A glutamate sits in a loop of an RNA-binding protein from a Eubacteriales bacterium, next to a patch of valines and leucines. This protein is the target, and the binder is a nanobody (VHH). Every structure and binding outcome described here is a computational prediction, and none has been measured.

Target sequence: MNEPAIGAICVSRAGRDKGRAFVIVGISDEQHVLLCDGETRKLSRPKKKKLMHCRVEPRRADEIGRRVTEEKPLLDADVKKALNALGYNVYSNN

Starting nanobody: DVQLQESGGGLVQAGGSLRLSCAASGSIPSGYRMGWWRQAPGKEREFVARIFAGILTRLADSVKGRFTISIDSAENTLALQMNRLKPEDTAVYYCFAVDDKRYWGQGTQVTVSS

In silico complex, binder last:
Amino acid sequence: MNEPAIGAICVSRAGRDKGRAFVIVGISDEQHVLLCDGETRKLSRPKKKKLMHCRVEPRRADEIGRRVTEEKPLLDADVKKALNALGYNVYSNN
Amino acid sequence: DVQLQESGGGLVQAGGSLRLSCAASGSIPSGYRMGWWRQAPGKEREFVARIFAGILTRLADSVKGRFTISIDSAENTLALQMNRLKPEDTAVYYCFAVDDKRYWGQGTQVTVSS
């Protein structure tokens, strides 16, 4: 079972960002999370999204999660690189 | 770099209220991973409140129900509304912000007398 937590990765199931991966950087309530990919949704303006519209992945961005919870330095580039290093949000040009 | 400028400290009687403000200059938007810590004489600096992305707030248990952290969009500043102040709230209050590193303000004194 893939638990939604700060540092977890989720893939959007719906909306304009369907198929895009994000790190959970906040839990707003039992039904909503705040999402950041360091690119389309930056740390300064994360996306609030219903948890039911997310697929929580077994892979995690634990370093990103730790920096958020411990109030440590963290940049948008760090989030983007963490996701890309795990194979998320990497594209082939057409 | 980020510079933080605090204001609003002072002397107030127990049960009173104060409103602290913190303005950030540089690359950090107000309300992005910002908050307040405080340090009473002879004690270590302790967490008071934090706001993340202008939305998610966290407050220390000792101040829940009495303090409110918010963004003043008209002033583009972080605010800490402190109500029902107690003598144990007496401390130097420091604004902090986190981005590429941790930034601290100079501190503003809050003194609560009985």

Residues are numbered sequentially along each chain, with no antibody scheme, and the target's glutamate is E71. Each nanobody mutant is built from, and compared with, the best design so far, called the reference.

In the binder's CDR1, Y32 rests against target L43 and S44, while R33 forms a salt bridge with target E71 and hydrogen bonds to the backbone of R67 and K72. How does Y32D with R33H look for binding?

Poor; predicted binding deteriorates, and the start remains the reference. The mutant cannot be placed confidently on the target. Losing the aromatic ring, the long cationic side chain or both could be responsible.

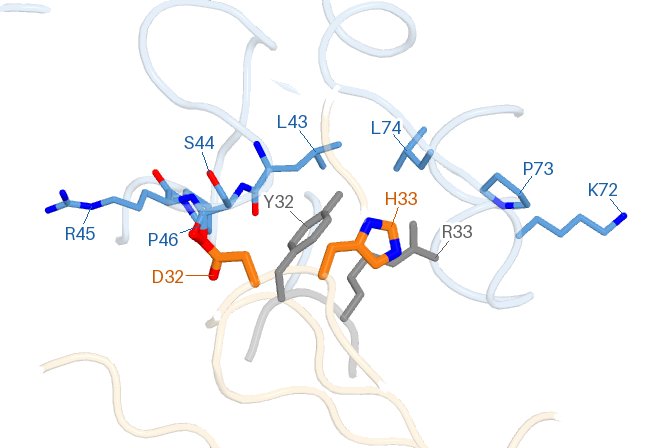
Y32D and R33H near target L43, S44, K72 and L74, with old side chains gray, new ones orange and target residues blue. In every panel, a dashed line is a polar contact in that particular model; only those that persist from model to model count as bonds in the text.

Binder A53 in CDR2 lies against target P46, and D100 in CDR3 only grazes target P73 and L75. Is there any binding benefit from A53M with D100L?

None. The pair is a predicted liability and is dropped. No reliable binding mode emerges. Methionine may be too bulky beside P46, but its effect cannot be separated from that of the leucine.

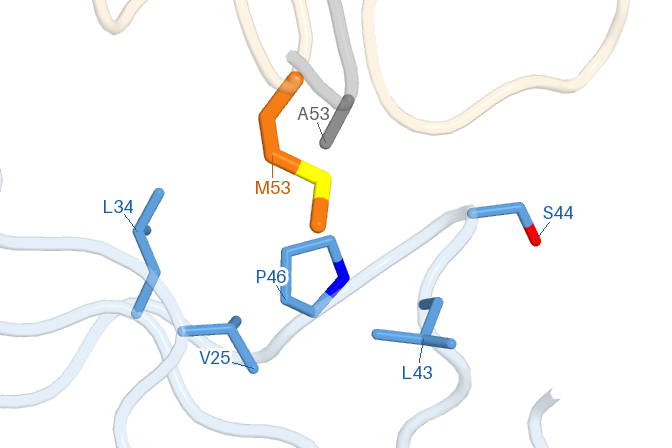
A53M with target V25, L34, L43, S44 and P46.

Binder R50 in CDR2 leans on target E71 and pairs with its charge, while V98 in CDR3 contacts target E71, K72 and P73. Would the R50H, V98Y mutant be expected to bind less well than the reference?

Yes, weaker binding is predicted, so the reference stands. The mutant's position is uncertain. Histidine is shorter than arginine and mostly neutral, which probably costs the salt bridge, and tyrosine may crowd the target loop.

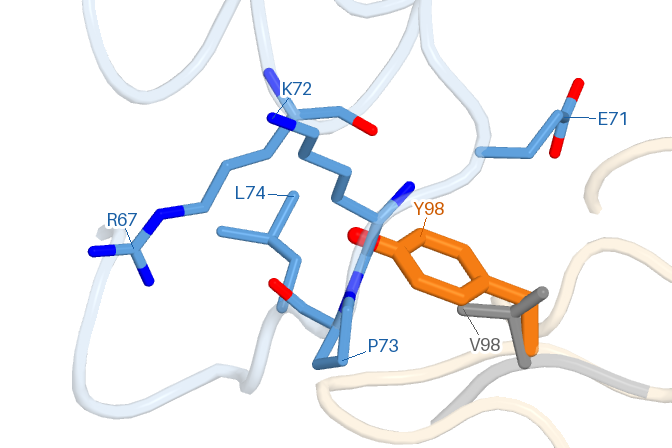
V98Y, with the mutant laid onto the reference pose, beside target E71, K72 and P73.

Binder A53 offers target P46 just a methyl group. How, does A53G alone change binding?

It erodes predicted binding, and alanine stays. The model finds no convincing arrangement of the complex. Glycine removes the methyl and loosens the backbone, and either could unsettle CDR2.

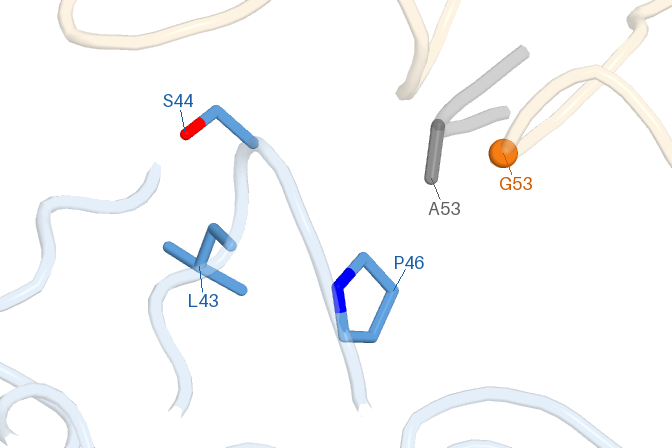
A53G beside target L43, S44 and P46.

Binder R33 holds target E71 and the nearby backbone, and F52 in CDR2 sits on target V25. Is the R33Y, F52R mutant likely to gain or lose affinity?

It is predicted to lose affinity and is set aside. With no dependable pose, the reason is a guess: tyrosine cannot replace the salt bridge, and arginine brings a charge to a nonpolar patch.

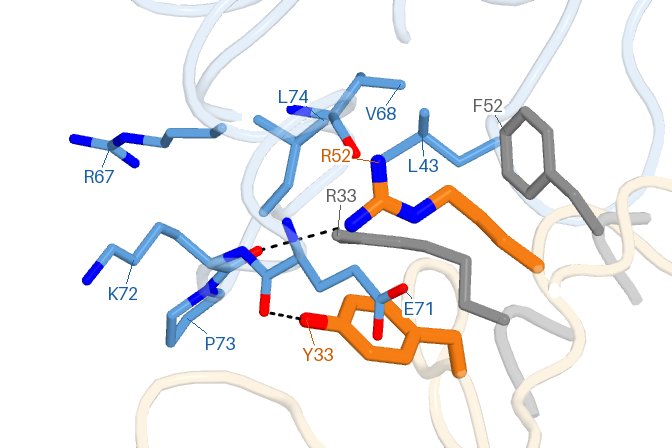
R33Y and F52R among target L43, R67, V68, E71 and K72.

Binder L56 in CDR2 covers target G26, S28 and L34, while R33 makes its polar contacts around target E71. How does R33P with L56F look for binding?

Poor; modelled binding declines, and neither mutation is kept. The binder has no well-defined placement. Proline lacks arginine's hydrogen bond donors and restricts the backbone, while phenylalanine may fit the target's strands less well than leucine.

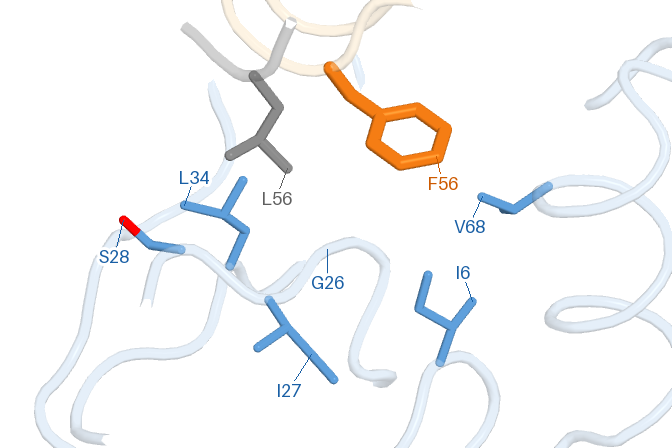
L56F near target G26, I27, S28 and L34.

Like R33, binder R102 in CDR3 hydrogen bonds to the target's backbone, in its case at E70 and E71. Does R33L with R102K bring any binding benefit?

No, it is a computed liability, and the reference is unchanged. The prediction is too uncertain to show new contacts. Removing both arginines may give up their hydrogen bonds without adequate compensation in this design.

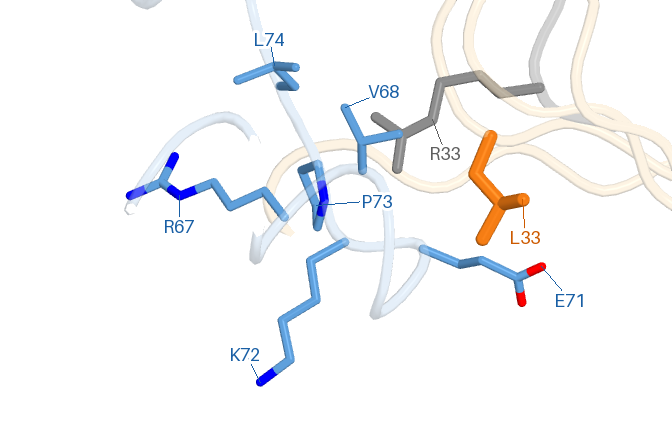
R33L facing target R67, V68, E71 and K72.

Binder D99 in CDR3 shares a main-chain hydrogen bond with target L74, and R33 pairs with target E71. Would one expect R33E with D99L to weaken binding?

Yes, weaker binding is expected, and both are discarded. No trustworthy pose results. A glutamate at 33 would plausibly repel E71, though a contribution from D99L cannot be excluded.

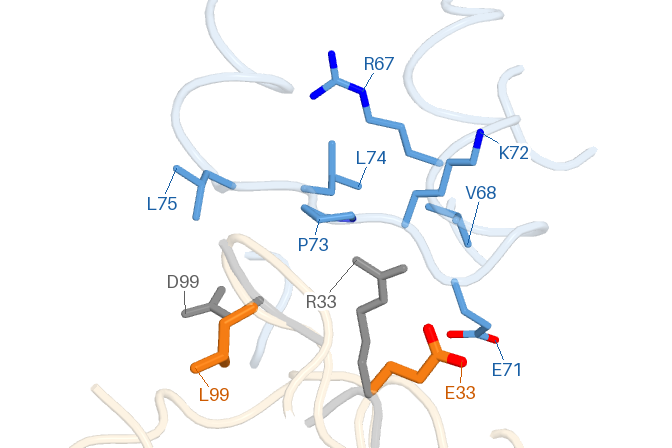
R33E and D99L, with the mutant laid onto the reference pose, near target E71, K72, L74 and L75.

Binder G31 in CDR1 has no consistent contact with the target. How does G31V change binding?

It boosts predicted binding greatly, and this mutant becomes the reference. V31 makes no lasting contact either. Elsewhere, binder D100 settles against target L75, and binder L56 leaves target S28. These shifts hardly explain so large a gain. Valine is much less flexible than glycine and may steady CDR1 in a useful shape.

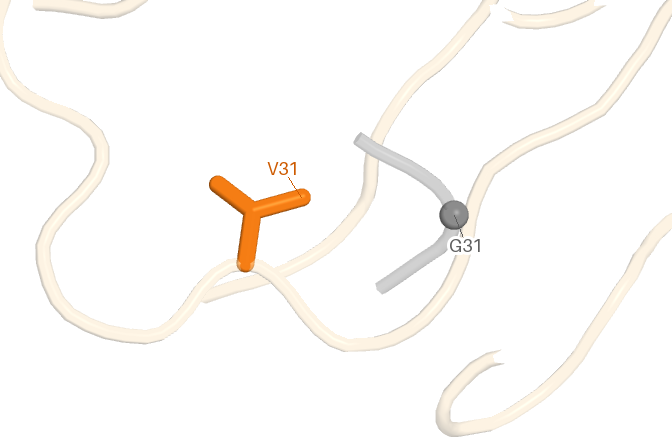
G31V, with the old binder laid onto the new pose and no target residue near enough to draw.

In this reference, binder R33 lies along target E71, forms a salt bridge with it and bonds to the backbone of R67, V68 and K72. Binder R102 bonds to the backbone of E71. Is R33M with R102K likely to raise or lower affinity?

It is predicted to raise affinity, and both mutations are carried forward. M33 nestles against target V68 and E71, and K102 forms a salt bridge with E71. Binder W37, in the framework, gains a hydrogen bond to E71. Binder Y32 moves its packing from target S44 to L74, and its hydrogen bond from the backbone of L74 to that of K72.

The pair may divide the work, with methionine supplying nonpolar contact and lysine the charge. The contrast with R33L and R102K could reflect methionine's flexible, unbranched shape, but that earlier mutant also lacks V31.

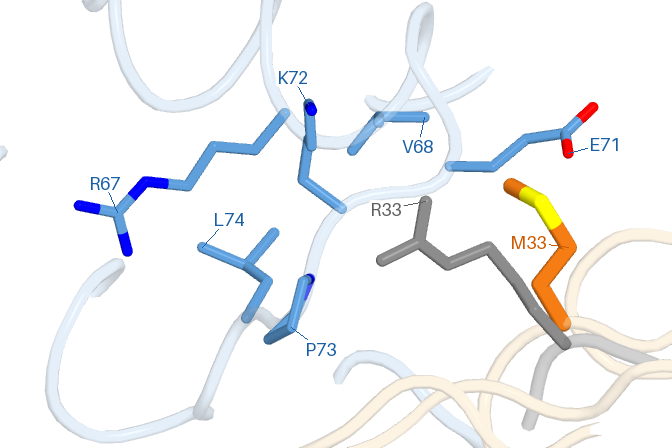
R33M beside target R67, V68, E71 and K72.

Binder K101 in CDR3 only brushes target P73. How does K101E look for binding?

Poor; computed binding deteriorates, so lysine stays. E101 is just as marginal against P73, and the contacts do not explain the loss. An unfavorable build-up of negative charge beside binder D99 and D100 is one possibility.

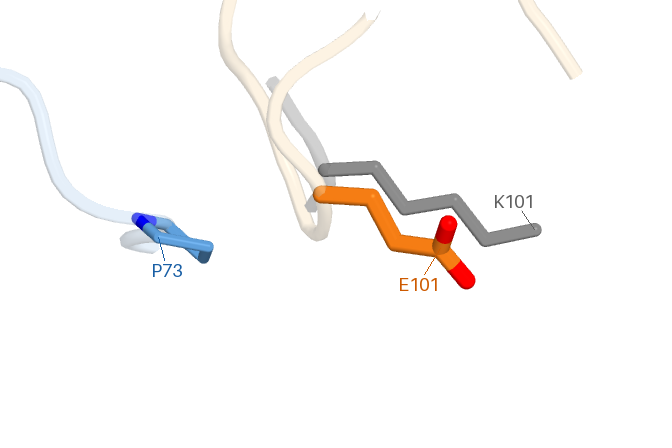
K101E next to target P73.

Binder A53 now fits against both S44 and P46 of the target. Is there any binding benefit from A53G in this setting?

None. It is a large predicted liability and is not kept. G53 merely skims target L43, S44 and P46. Binder F52 trades target L34 for P46, and binder D100 loses target L75. Since glycine fares worse in both backgrounds, the methyl probably fills a small space and helps position CDR2.

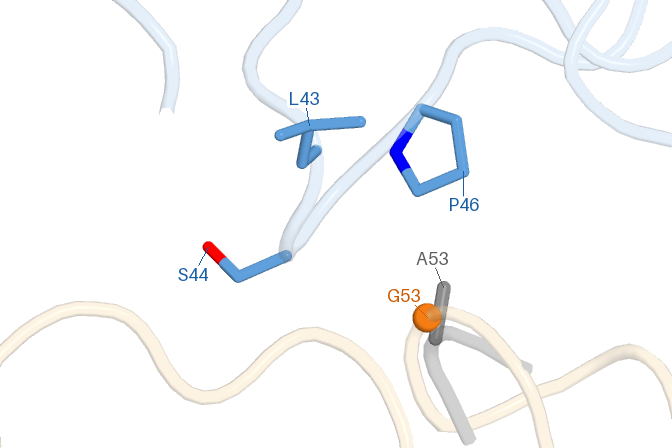
A53G with target L43, S44 and P46.

The ring of binder F52 spans target V25, L34 and V68, and binder D100 rests on target L75. Would the F52V, D100Y mutant be expected to bind less well than the reference?

Yes, far weaker binding is predicted, and the reference holds. V52 scarcely reaches V25, Y100 keeps the contact with L75, and binder V98 comes away from target E71. The uncovered hydrophobic patch is the likelier cause, although neither mutation is tested alone.

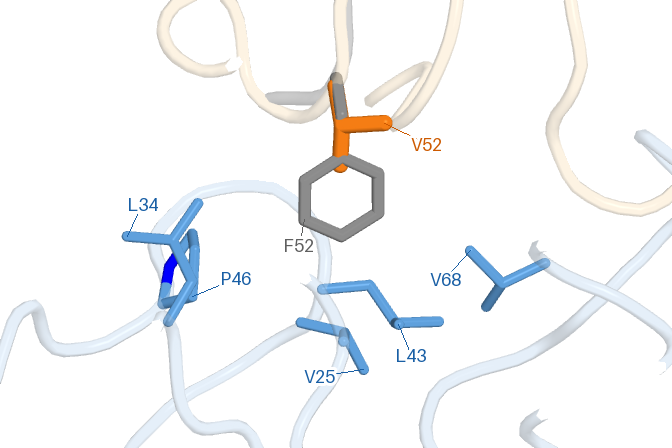
F52V among target V25, L34, L43, P46 and V68.

Binder Y32 lies against target L43 and L74 and hydrogen bonds to the backbone of K72, while binder D99 has its main-chain bond to target L74. What does Y32F with D99G do to binding?

It boosts modelled binding, and the mutant becomes the reference. F32 keeps both leucine contacts without the bond to K72. G99 preserves the bond to L74, which needs no side chain, and binder D100 eases off target L75. A plain ring may suit the leucines better, and glycine may relax CDR3 or remove unhelpful charge, but the credit cannot be divided.

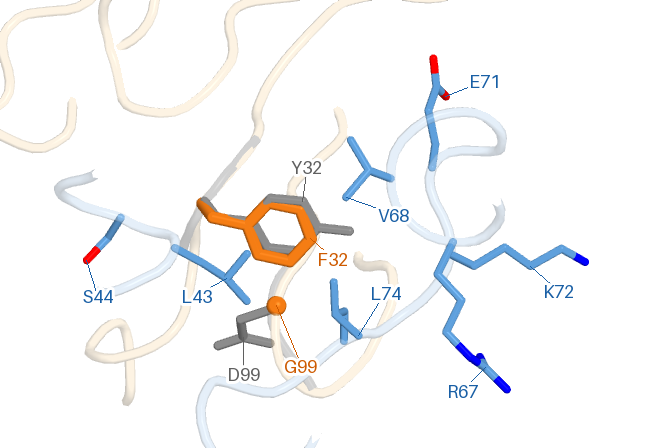
Y32F and D99G near target L43, S44, K72 and L74.

With G99 in place, binder K101 still makes only glancing contact with target P73. Is a K101E mutant now likely to gain or lose affinity?

Likely neither; predicted affinity holds, and the reference keeps K101. E101 also just grazes P73. The earlier penalty may vanish because D99 is gone and the loop is less acidic, though the contacts do not establish this.

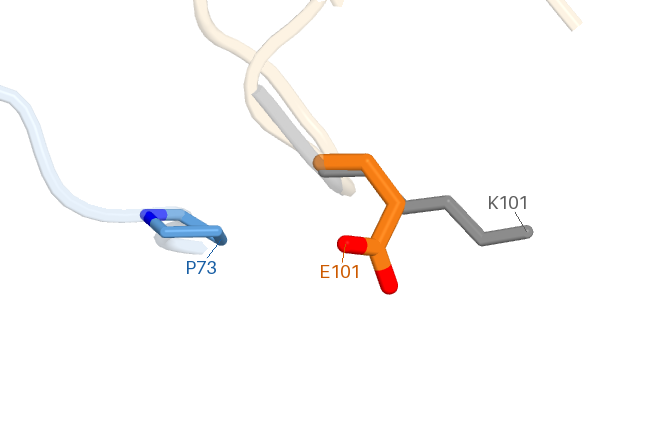
K101E alongside target P73.

Binder D100 now sits at the fringe of target P73, L74 and L75. How does D100S look for binding?

Unremarkable, with predicted binding about the same, so it is not adopted. S100 is equally peripheral. Binder F32 picks up target S44, while binder F52 loses target L34. The carboxylate at 100 appears to contribute little here.

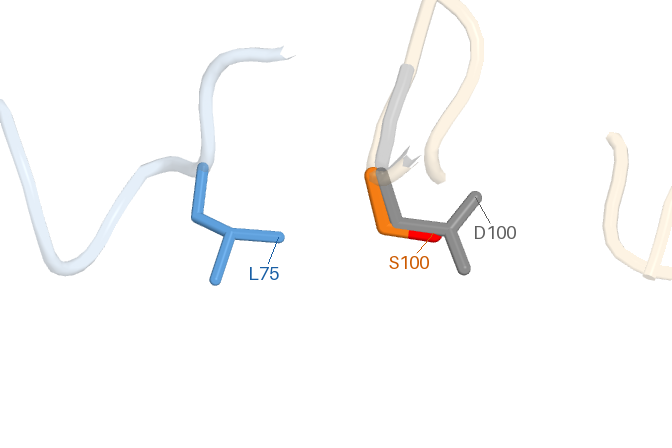
D100S beside target L75.

Binder G99 meets target L74 through a hydrogen bond between their backbones. Is there any binding benefit from G99P?

None. It is a severe predicted liability, and glycine stays. The complex no longer takes a reliable shape. Proline has no amide hydrogen to donate and constrains the main chain, so it probably breaks the bond to L74 or distorts CDR3.

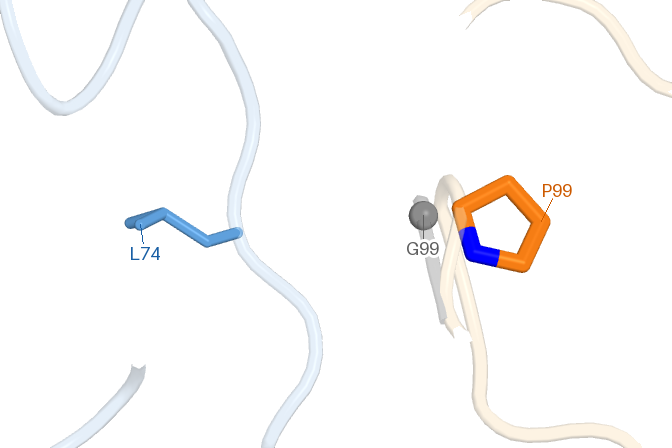
G99P beside target L74.

The best design overall carries G31V, Y32F, R33M, D99G and R102K. It is predicted to bind far better than the start, and its interface is modelled with confidence.

Final nanobody: DVQLQESGGGLVQAGGSLRLSCAASGSIPSVFMMGWWRQAPGKEREFVARIFAGILTRLADSVKGRFTISIDSAENTLALQMNRLKPEDTAVYYCFAVGDKKYWGQGTQVTVSS

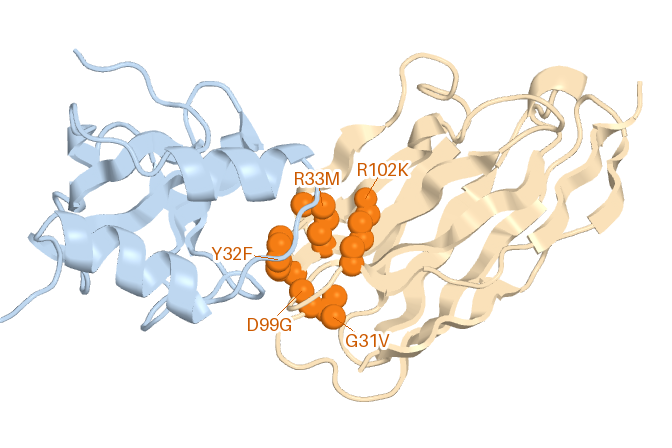
The whole final complex, with the target pale blue, the binder pale orange and side chains that differ from the start as orange spheres.

The predictions favor a binder that surrounds target E71. Binder R50 and K102 supply positive charges, W37 donates a hydrogen bond, and M33, F96 and V98 pack around the glutamate. R50 also bonds to the backbone of target T69. At binder position 33, methionine is favored in the company of V31 and K102. Mutants with histidine, tyrosine, proline, leucine or glutamate there all fare worse, though each has a second mutation and lacks V31.

On the nonpolar surface, the predictions favor aromatic rings at binder 32, against target L43 and L74, and at binder 52, against target V25, L34 and V68. The binder's aliphatic I55 and L56 add cover over L34, and its small A53 fits against target S44 and P46. Backbone shape seems to matter too: valine is preferred to glycine at binder 31 despite making no steady contact, and position 99 needs a main chain able to bond with target L74. Binder positions 100 and 101 are more forgiving in the final background.

The clearest things to avoid in the binder are glycine at 53 and proline at 99. Less directly, the predictions also argue against a small or charged residue at 52, loss of the positive charge at 50, and a run of acidic residues in CDR3.